# Reshaping a minibinder against a DUF4364 protein

A phenylalanine sits on a helix of the target, a DUF4364 domain-containing protein from Bacillota, offering its ring to an approaching binder. Beside it lies a methionine, and around them are leucines and lysines. Every structure and binding effect described here was predicted by computer, and none was measured.

Target sequence: MFDSGTKLAQIKLKLLYILKSINTSIDNVDLTNYVVENNHMDYFTLHELLNDLRKNNFLEIEHIHNKECYKLTRLGSESVEMFSDKIPQSFKNEVSNSSKNLRKEIKKKRDLLAHYFDRKDGSYTVVMQAFENTVTVFNLSVNVPSEDLAKKIVTKWDKNPEEIYSEIIKIVMR

Starting binder, 68 residues: PIKAYLRSALERIDSAFESDAPLDDDLLDEAFYALFGFDDDDDDEEEIQELKEQLFDRFMEIYKRQNR

Here is the predicted structure of the unmutated complex.
Amino acid sequence: MFDSGTKLAQIKLKLLYILKSINTSIDNVDLTNYVVENNHMDYFTLHELLNDLRKNNFLEIEHIHNKECYKLTRLGSESVEMFSDKIPQSFKNEVSNSSKNLRKEIKKKRDLLAHYFDRKDGSYTVVMQAFENTVTVFNLSVNVPSEDLAKKIVTKWDKNPEEIYSEIIKIVMR
Amino acid sequence: PIKAYLRSALERIDSAFESDAPLDDDLLDEAFYALFGFDDDDDDEEEIQELKEQLFDRFMEIYKRQNR
Repeated sequence: MFDSGTKLAQIKLKLLYILKSINTSIDNVDLTNYVVENNHMDYFTLHELLNDLRKNNFLEIEHIHNKECYKLTRLGSESVEMFSDKIPQSFKNEVSNSSKNLRKEIKKKRDLLAHYFDRKDGSYTVVMQAFENTVTVFNLSVNVPSEDLAKKIVTKWDKNPEEIYSEIIKIVMR
Repeated sequence: PIKAYLRSALERIDSAFESDAPLDDDLLDEAFYALFGFDDDDDDEEEIQELKEQLFDRFMEIYKRQNR
């Protein structure tokens, strides 16, 4: 702890670098899972730094599909470029490689949506959708008798949308 | 203590800008520490925020001047 201010500064810069490398807005759950699973920092440290960086205008919140997502501001992005030499090259290499896969997964989740709505007869329609570049390429509608069942289907899709989509396509293509 | 540090850092960065001095490692380290090295727990003051923004803007002007 003798150099706690410098360590704090480096950890903040590392978080900004992660966000810059992901290069798309990311919700709290996906960012937390990435950071913790790759041992970059613990959960409590991450949330403290996100709050600090937002208050100081290095990142901002935008809403995508009713979820709060973090995005770098101009100030945040320029800070990473300016102080790039303060970040170890091994860290930069690790994050650059792993963030590419994360970015692809985030875009896939945004392209695979589900929702439900009530019908006049008291039943519910569940819609499961796949998009490519904002174009609908898959749309499956299923009528179910209760709201509880509709919620369960949406929840299962939200947990594993790519797997469910892939299995449905496999079945259809047999 | 954070305000005094920020004002001192801003004065040094302003002096470097006025004299057309190059960015050296010491100035880079000072700007880095001033911008990111302090905990945000009790940072409700608008003056601290304003000082950080001024510091960043001035430092960016020097950085861009040298990397053009």

At the start, the binder's second helix lay against the target's Phe83, Ala9 and Lys12, while its third helix covered Met82. Each trial made one or two substitutions in the baseline, meaning the best design up to that point.

## Tyrosine 63 to tryptophan

The binder's Tyr63, on the third helix, rested against the target's Met82. With tryptophan there, computed binding was essentially unchanged, and the baseline stayed. The larger ring only grazed Met82, so its extra surface apparently went unused.

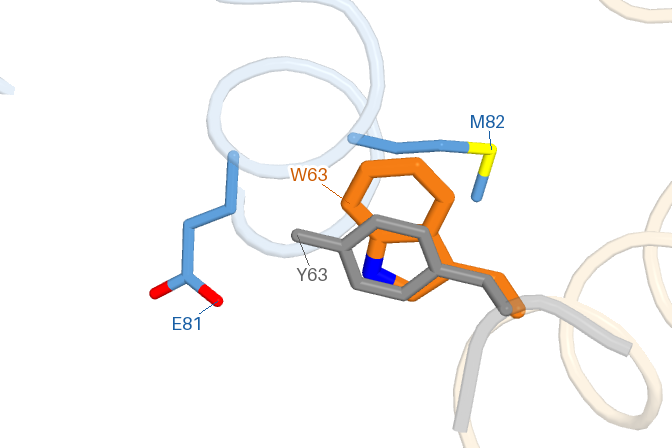
Tyrosine 63 to tryptophan near Glu81 and Met82, with the old side chain gray, the new one orange and target residues blue. These views use one predicted model apiece and draw its polar contacts as dashes; the description keeps to bonds found in a majority of the models.

## Phenylalanine 36 to threonine, aspartate 39 to tryptophan

On the binder's second helix, Phe36 nestled among the target's Ala9, Lys12, Leu16, Phe58, Ser79 and Phe83, and its backbone hydrogen-bonded to Lys12. The binder's loop residue Asp39 lay near the like-charged target Glu48.

Computed binding went down sharply, and the pair was dropped. The variant could not be placed reliably on the target. Threonine may be too small and polar for this hydrophobic pocket, though the tryptophan could share the blame.

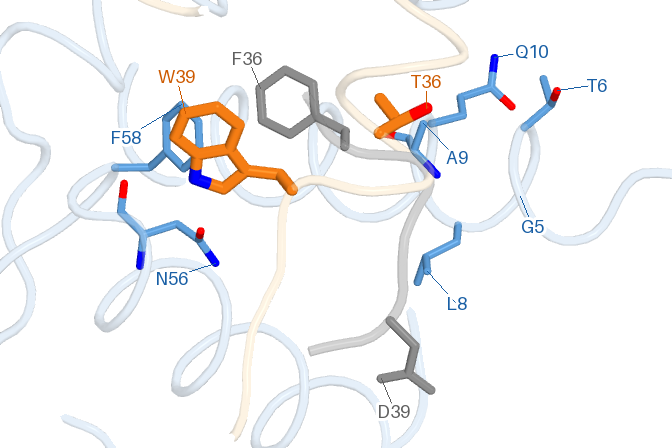
Phenylalanine 36 to threonine and aspartate 39 to tryptophan, laid onto the earlier pose near target residues including Ala9, Asn56 and Phe58.

## Phenylalanine 36 to glutamate, glutamine 49 to methionine

This trial put a charge in place of the binder's pocket-filling Phe36 and replaced Gln49, which touched the target's Asn56 from the third helix. The variant scored far below the baseline and was discarded. No dependable pose emerged. Burying a carboxylate among hydrophobic side chains is costly, which makes glutamate the likelier cause, but neither substitution was tested alone.

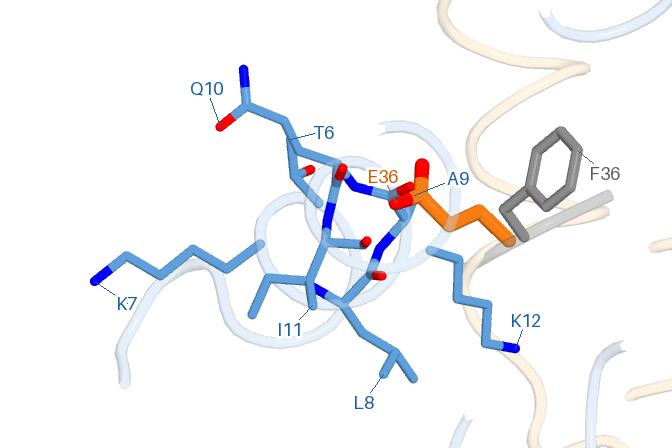
Phenylalanine 36 to glutamate, laid onto the earlier pose beside target Leu8, Ala9 and Lys12.

## Phenylalanine 36 to tyrosine

Here the sole change was a hydroxyl on the binder's Phe36, the ring touching the target's Leu16, Phe58 and Phe83. The modelled interaction got weaker, so phenylalanine stayed. The binding pose became uncertain too. The pocket may have neither room nor a hydrogen-bonding partner for a polar tip.

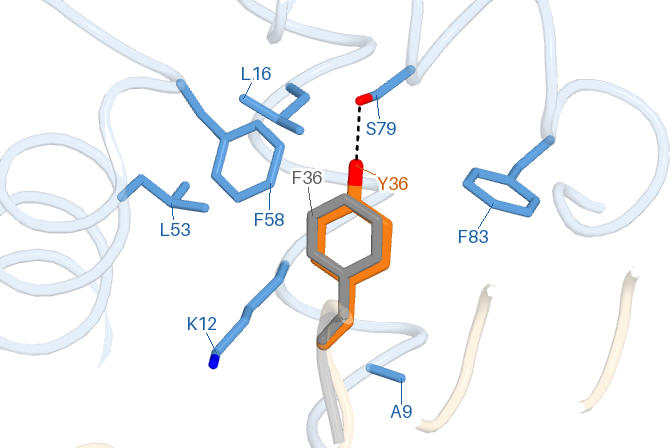
Phenylalanine 36 to tyrosine among target Lys12, Leu16, Phe58 and Phe83.

## Aspartate 40 to glycine

The binder's Asp40 sat in a loop against the target's Asp52, bringing negative charges together. Replacing it with glycine left computed binding about level, and the substitution was not kept.

Gly40 merely brushed the target's Asp52 and Lys55, while the binder's Asp44 gained a salt bridge to Lys55. Perhaps the repulsion was mild to begin with, or a floppier loop offset the relief.

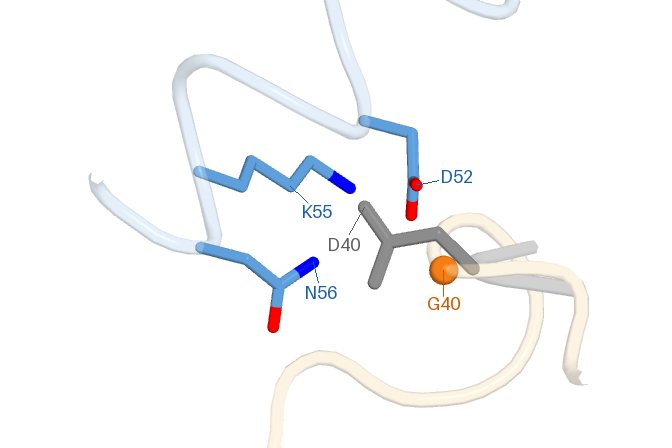
Aspartate 40 to glycine near target Asp52, Lys55 and Asn56.

## Phenylalanine 32 to glutamine, phenylalanine 56 to arginine

Both rings gave way to polar side chains. The binder's Phe32, on the second helix, had touched the target's Ala9, Leu13, Phe83 and Lys86. Its Phe56, on the third, had covered Leu75, Ser79 and Met82. The variant scored about even with the baseline, which was retained.

Gln32 kept the old contacts except Leu13. Arg56 hydrogen-bonded to the target's Asn56 and lay against Phe58 and Leu75. Elsewhere, the binder's Asp25 gained a backbone hydrogen bond to Lys86, while its Gln49 and Lys52 let go of Asn56. Gains and losses may have cancelled.

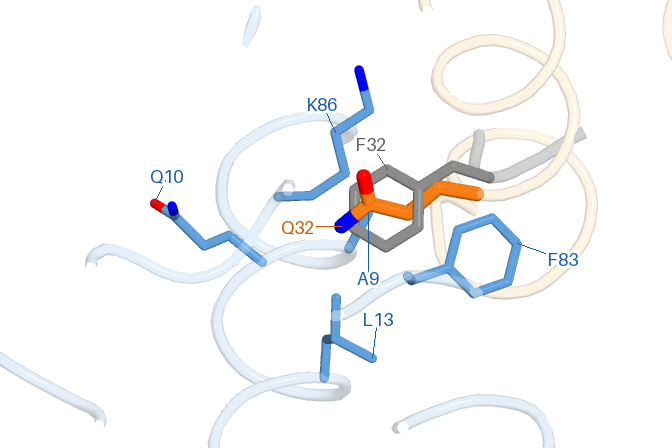
Phenylalanine 32 to glutamine beside target Ala9, Leu13, Phe83 and Lys86.

## Phenylalanine 36 to leucine

Leucine offered a smaller, still hydrophobic replacement for the binder's Phe36, which reached the target's Leu16, Ser79 and Phe83. The modelled interaction held roughly steady, and the baseline stood.

Leu36 lost those contacts but kept Ala9, Phe58 and Lys12, including the backbone hydrogen bond, and picked up Leu13. Partly filling the pocket seemed to suffice in this design.

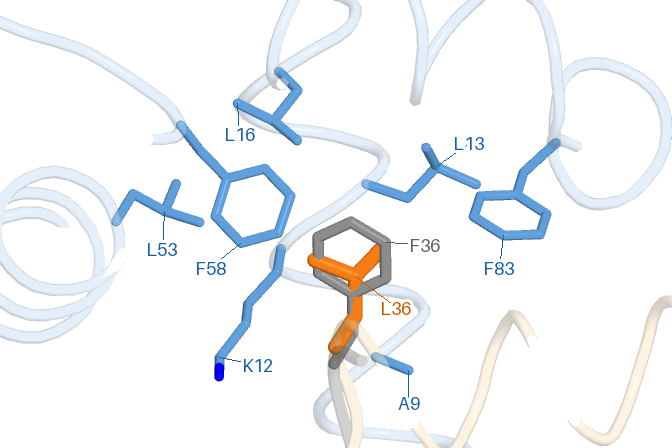
Phenylalanine 36 to leucine among target Ala9, Lys12, Leu13 and Phe58.

## Phenylalanine 59 to methionine

From the third helix, the binder's Phe59 pressed on the target's Met82 and Phe83. With methionine in its place, computed binding went up, and this variant became the baseline.

Met59 touched the same residues. Nearby, the binder's Leu28 gained contact with Met82, and its Ala31 lost contact with Phe83. Removing a bulky, rigid ring may have let the helices settle more comfortably, although the contacts alone do not explain the gain.

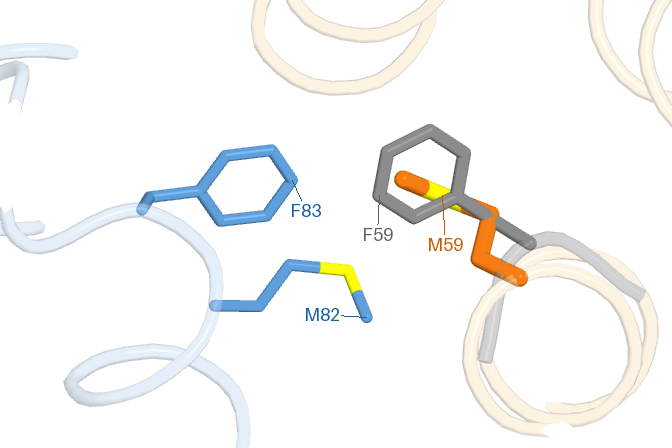
Phenylalanine 59 to methionine against target Met82 and Phe83.

## Phenylalanine 32 to tyrosine, aspartate 57 to serine

The binder's Phe32 lay between the target's Leu13 and Phe83, and its Asp57, on the third helix, formed a salt bridge with Arg74. Changing both was computed to be unfavorable, and neither substitution was carried forward.

Tyr32 preserved the ring's contacts and added a hydrogen bond to the backbone of the target's Gln10. Ser57 made no lasting contact. The lost salt bridge is a plausible cause, but a cost from the larger ring cannot be excluded.

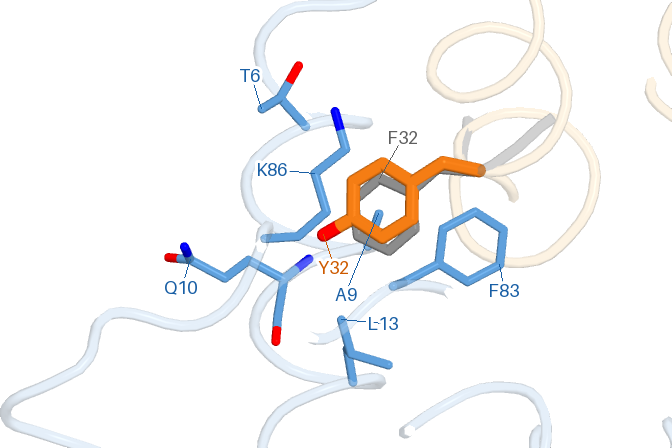
Phenylalanine 32 to tyrosine near target Gln10, Leu13, Phe83 and Lys86.

## Aspartate 29 to glutamine, glycine 37 to leucine

The binder's Asp29, on the second helix, formed a salt bridge with the target's Lys86. Just past that helix, Gly37 skimmed the target's Gly5, Leu8 and Ala9. The modelled interaction got much weaker with both replaced, and the pair was rejected.

The prediction gave no trustworthy pose. Glutamine removes the bridging charge, while leucine could crowd the target or distort the turn, so either might be responsible.

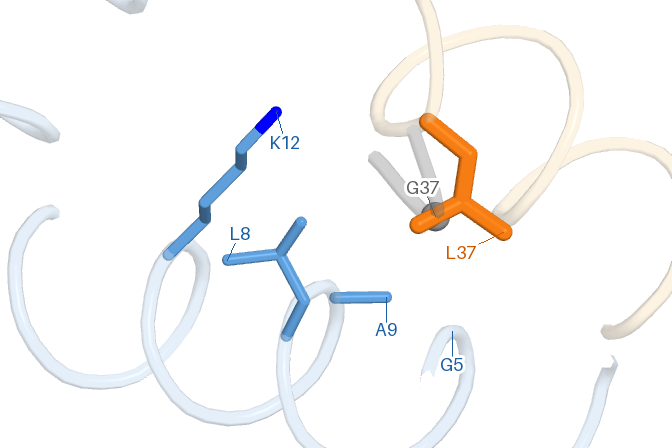
Glycine 37 to leucine beside target Gly5, Leu8, Ala9 and Lys12.

## Phenylalanine 36 to leucine, alongside methionine 59

In the baseline carrying Met59, the binder's Phe36 touched the target's Leu53 as well as its earlier partners. Leucine now scored below the baseline and was not adopted.

Leu36 made the same contacts as in its previous trial, missing Leu16, Leu53, Ser79 and Phe83. The binder's Lys52 and Glu53 also lost contacts with the target's Asn56 and Asn57, respectively. Phenylalanine may have been better seated in this baseline, leaving more to lose. A substitution's effect can depend on the rest of the design.

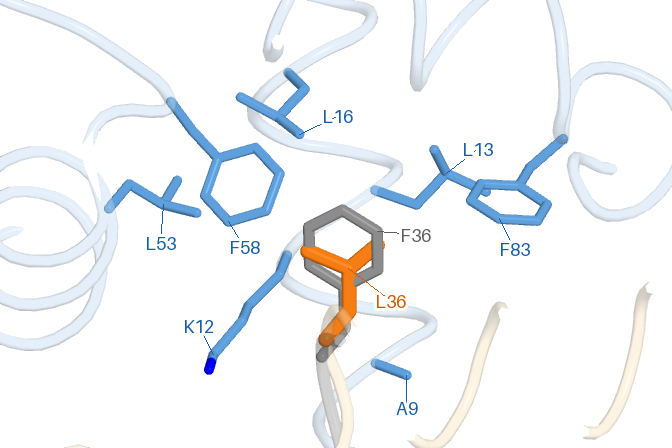
Phenylalanine 36 to leucine in the pocket with target Leu16, Leu53, Phe58 and Phe83.

## Tyrosine 63 to tryptophan, alongside methionine 59

The binder's Tyr63 still leaned on the target's Met82 when tryptophan was tried in this baseline. Computed binding hardly moved, and tyrosine remained. Trp63 now made full contact with Met82, but apparently offered nothing that the smaller ring did not.

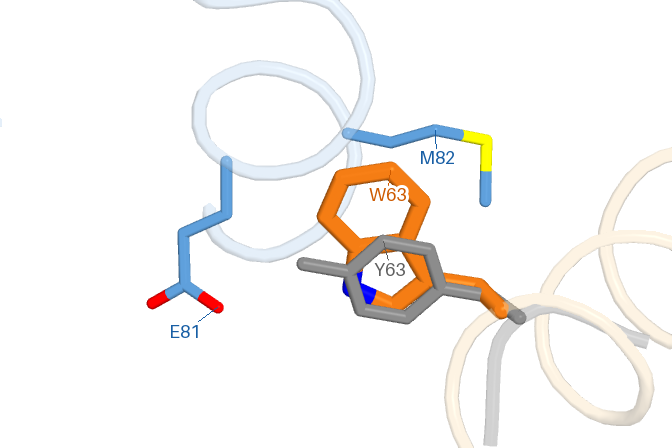
Tyrosine 63 to tryptophan beside target Glu81 and Met82.

## Tyrosine 33 to asparagine, phenylalanine 36 to tryptophan

On the second helix, the binder's Tyr33 lay over the target's Gly5, a turn from Phe36 in its pocket. Shrinking the first and enlarging the second was computed to be strongly unfavorable, so the baseline was kept.

Asn33 made only glancing contact with the target's Gly5, Thr6 and Ala9. Trp36 kept the backbone hydrogen bond and gained Leu13, but no longer packed against Lys12 or Leu53. The binder's Asp40 also lost a hydrogen bond to Asn56. An oversized ring may have shifted the binder, though the thinner packing at position 33 could also matter.

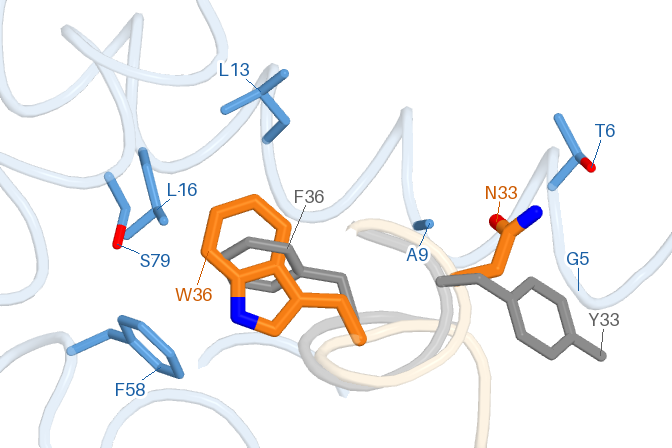
Phenylalanine 36 to tryptophan and tyrosine 33 to asparagine near target Gly5, Ala9, Leu13 and Phe58.

## Phenylalanine 32 to tryptophan

This trial enlarged only the binder's Phe32, which touched the target's Ala9, Leu13, Phe83 and Lys86. Computed binding went down, and the substitution was dropped.

Trp32 reached the target's Thr6 and Gln10 but lost Leu13. The bigger ring probably fitted less well, spreading toward polar neighbors. Since the glutamine variant also lost Leu13 with no net penalty, that contact alone may not explain the decline.

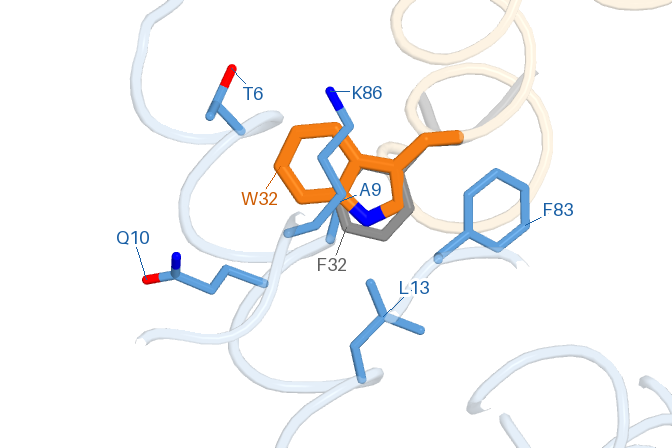
Phenylalanine 32 to tryptophan among target Thr6, Gln10, Leu13 and Phe83.

## Tyrosine 33 to leucine, glutamate 53 to isoleucine

The binder's Tyr33 covered the target's Gly5, and its Glu53, on the third helix, hydrogen-bonded to Asn57. With both made aliphatic, the design scored about the same as the baseline and did not replace it.

Leu33 touched the target's Phe2, Gly5 and Thr6, whereas Ile53 found no stable partner. The binder's Gln49 traded its Asn57 contact for a hydrogen bond to the Lys55 backbone. These exchanges may have balanced out.

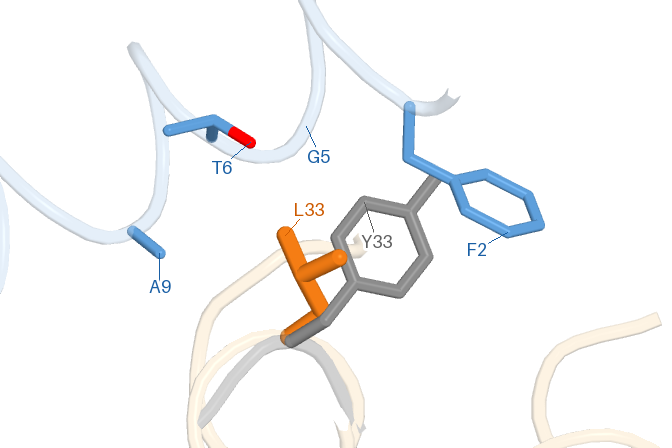
Tyrosine 33 to leucine near target Phe2, Gly5 and Thr6.

## Glutamine 49 to serine, methionine 59 to alanine

Two side chains on the binder's third helix were shortened: Gln49, then touching the target's Asn57, and Met59, which lay on Met82 and Phe83. The modelled interaction got stronger, and the pair entered the baseline.

Ser49 hydrogen-bonded to the backbone of the target's Lys55, and Ala59 touched only Met82. The binder's Ala31 regained Phe83, and its Lys64 formed a salt bridge with Glu78. Against that, hydrogen bonds to Asn56 and Asn57 disappeared, and the binder's Lys52 approached the like-charged Lys12. Smaller side chains may have let the helix seat better, but the credit cannot be divided between them.

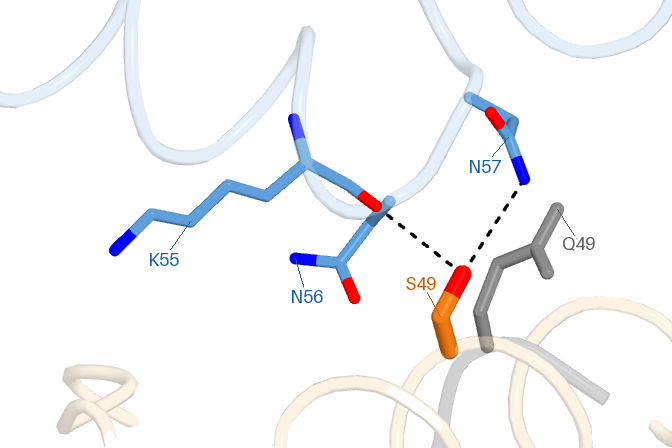
Glutamine 49 to serine near target Lys55, Asn56 and Asn57.

## Tyrosine 63 to tryptophan, alongside serine 49 and alanine 59

The binder's Tyr63 now touched the target's Glu81 as well as Met82. Tryptophan made no appreciable difference to computed binding and was not kept. It held both contacts, while the binder's Leu23 lost touch with Met82. Either ring seems adequate here.

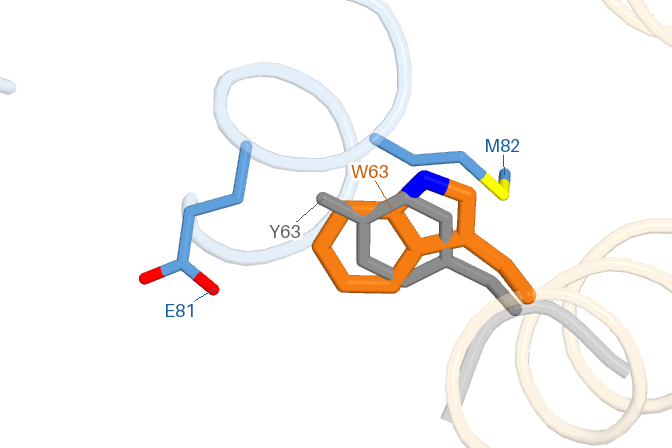
Tyrosine 63 to tryptophan against target Glu81 and Met82.

## The final design

The best design carried glutamine 49 to serine and phenylalanine 59 to alanine, the latter by way of methionine. It scored far above the start in predicted binding, with a confidently modelled interface.

Final binder: PIKAYLRSALERIDSAFESDAPLDDDLLDEAFYALFGFDDDDDDEEEISELKEQLFDRAMEIYKRQNR

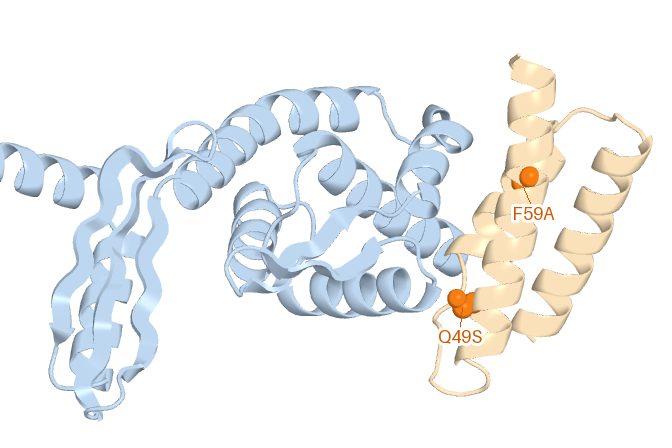
The final complex, with the target pale blue, the binder pale orange and side chains that differ from the start as orange spheres.

## What this target wants from a binder

The predictions favor phenylalanine at binder position 36, filling the pocket around the target's Leu16, Leu53, Phe58 and Phe83, with a backbone hydrogen bond to Lys12. Leucine was tolerated in only one baseline. Tyrosine was computed to be unfavorable, as was every pair containing threonine, glutamate or tryptophan there.

Binder position 32 suited phenylalanine, and larger rings are best avoided. The binder's Leu28, Ala31 and Leu35 completed the hydrophobic cover over the target's Phe83, while Phe56, Met60 and Tyr63 surrounded Met82. Positions 32 and 56 did accept polar residues together, and extra bulk at 63 brought no predicted gain.

At binder position 59, the predictions favor something slimmer than phenylalanine: methionine or, better still, alanine paired with a serine at 49 that reaches the target's Lys55 backbone.

Around the rim, the best design paired the binder's Asp29, Asp42, Asp57 and Lys64 with the target's Lys86, Lys55, Arg74 and Glu78, respectively. Computed binding fell in the trials that removed Asp29 or Asp57, though each included a second substitution. Keeping those charges, along with the binder's Gly37, is the cautious reading of the predictions.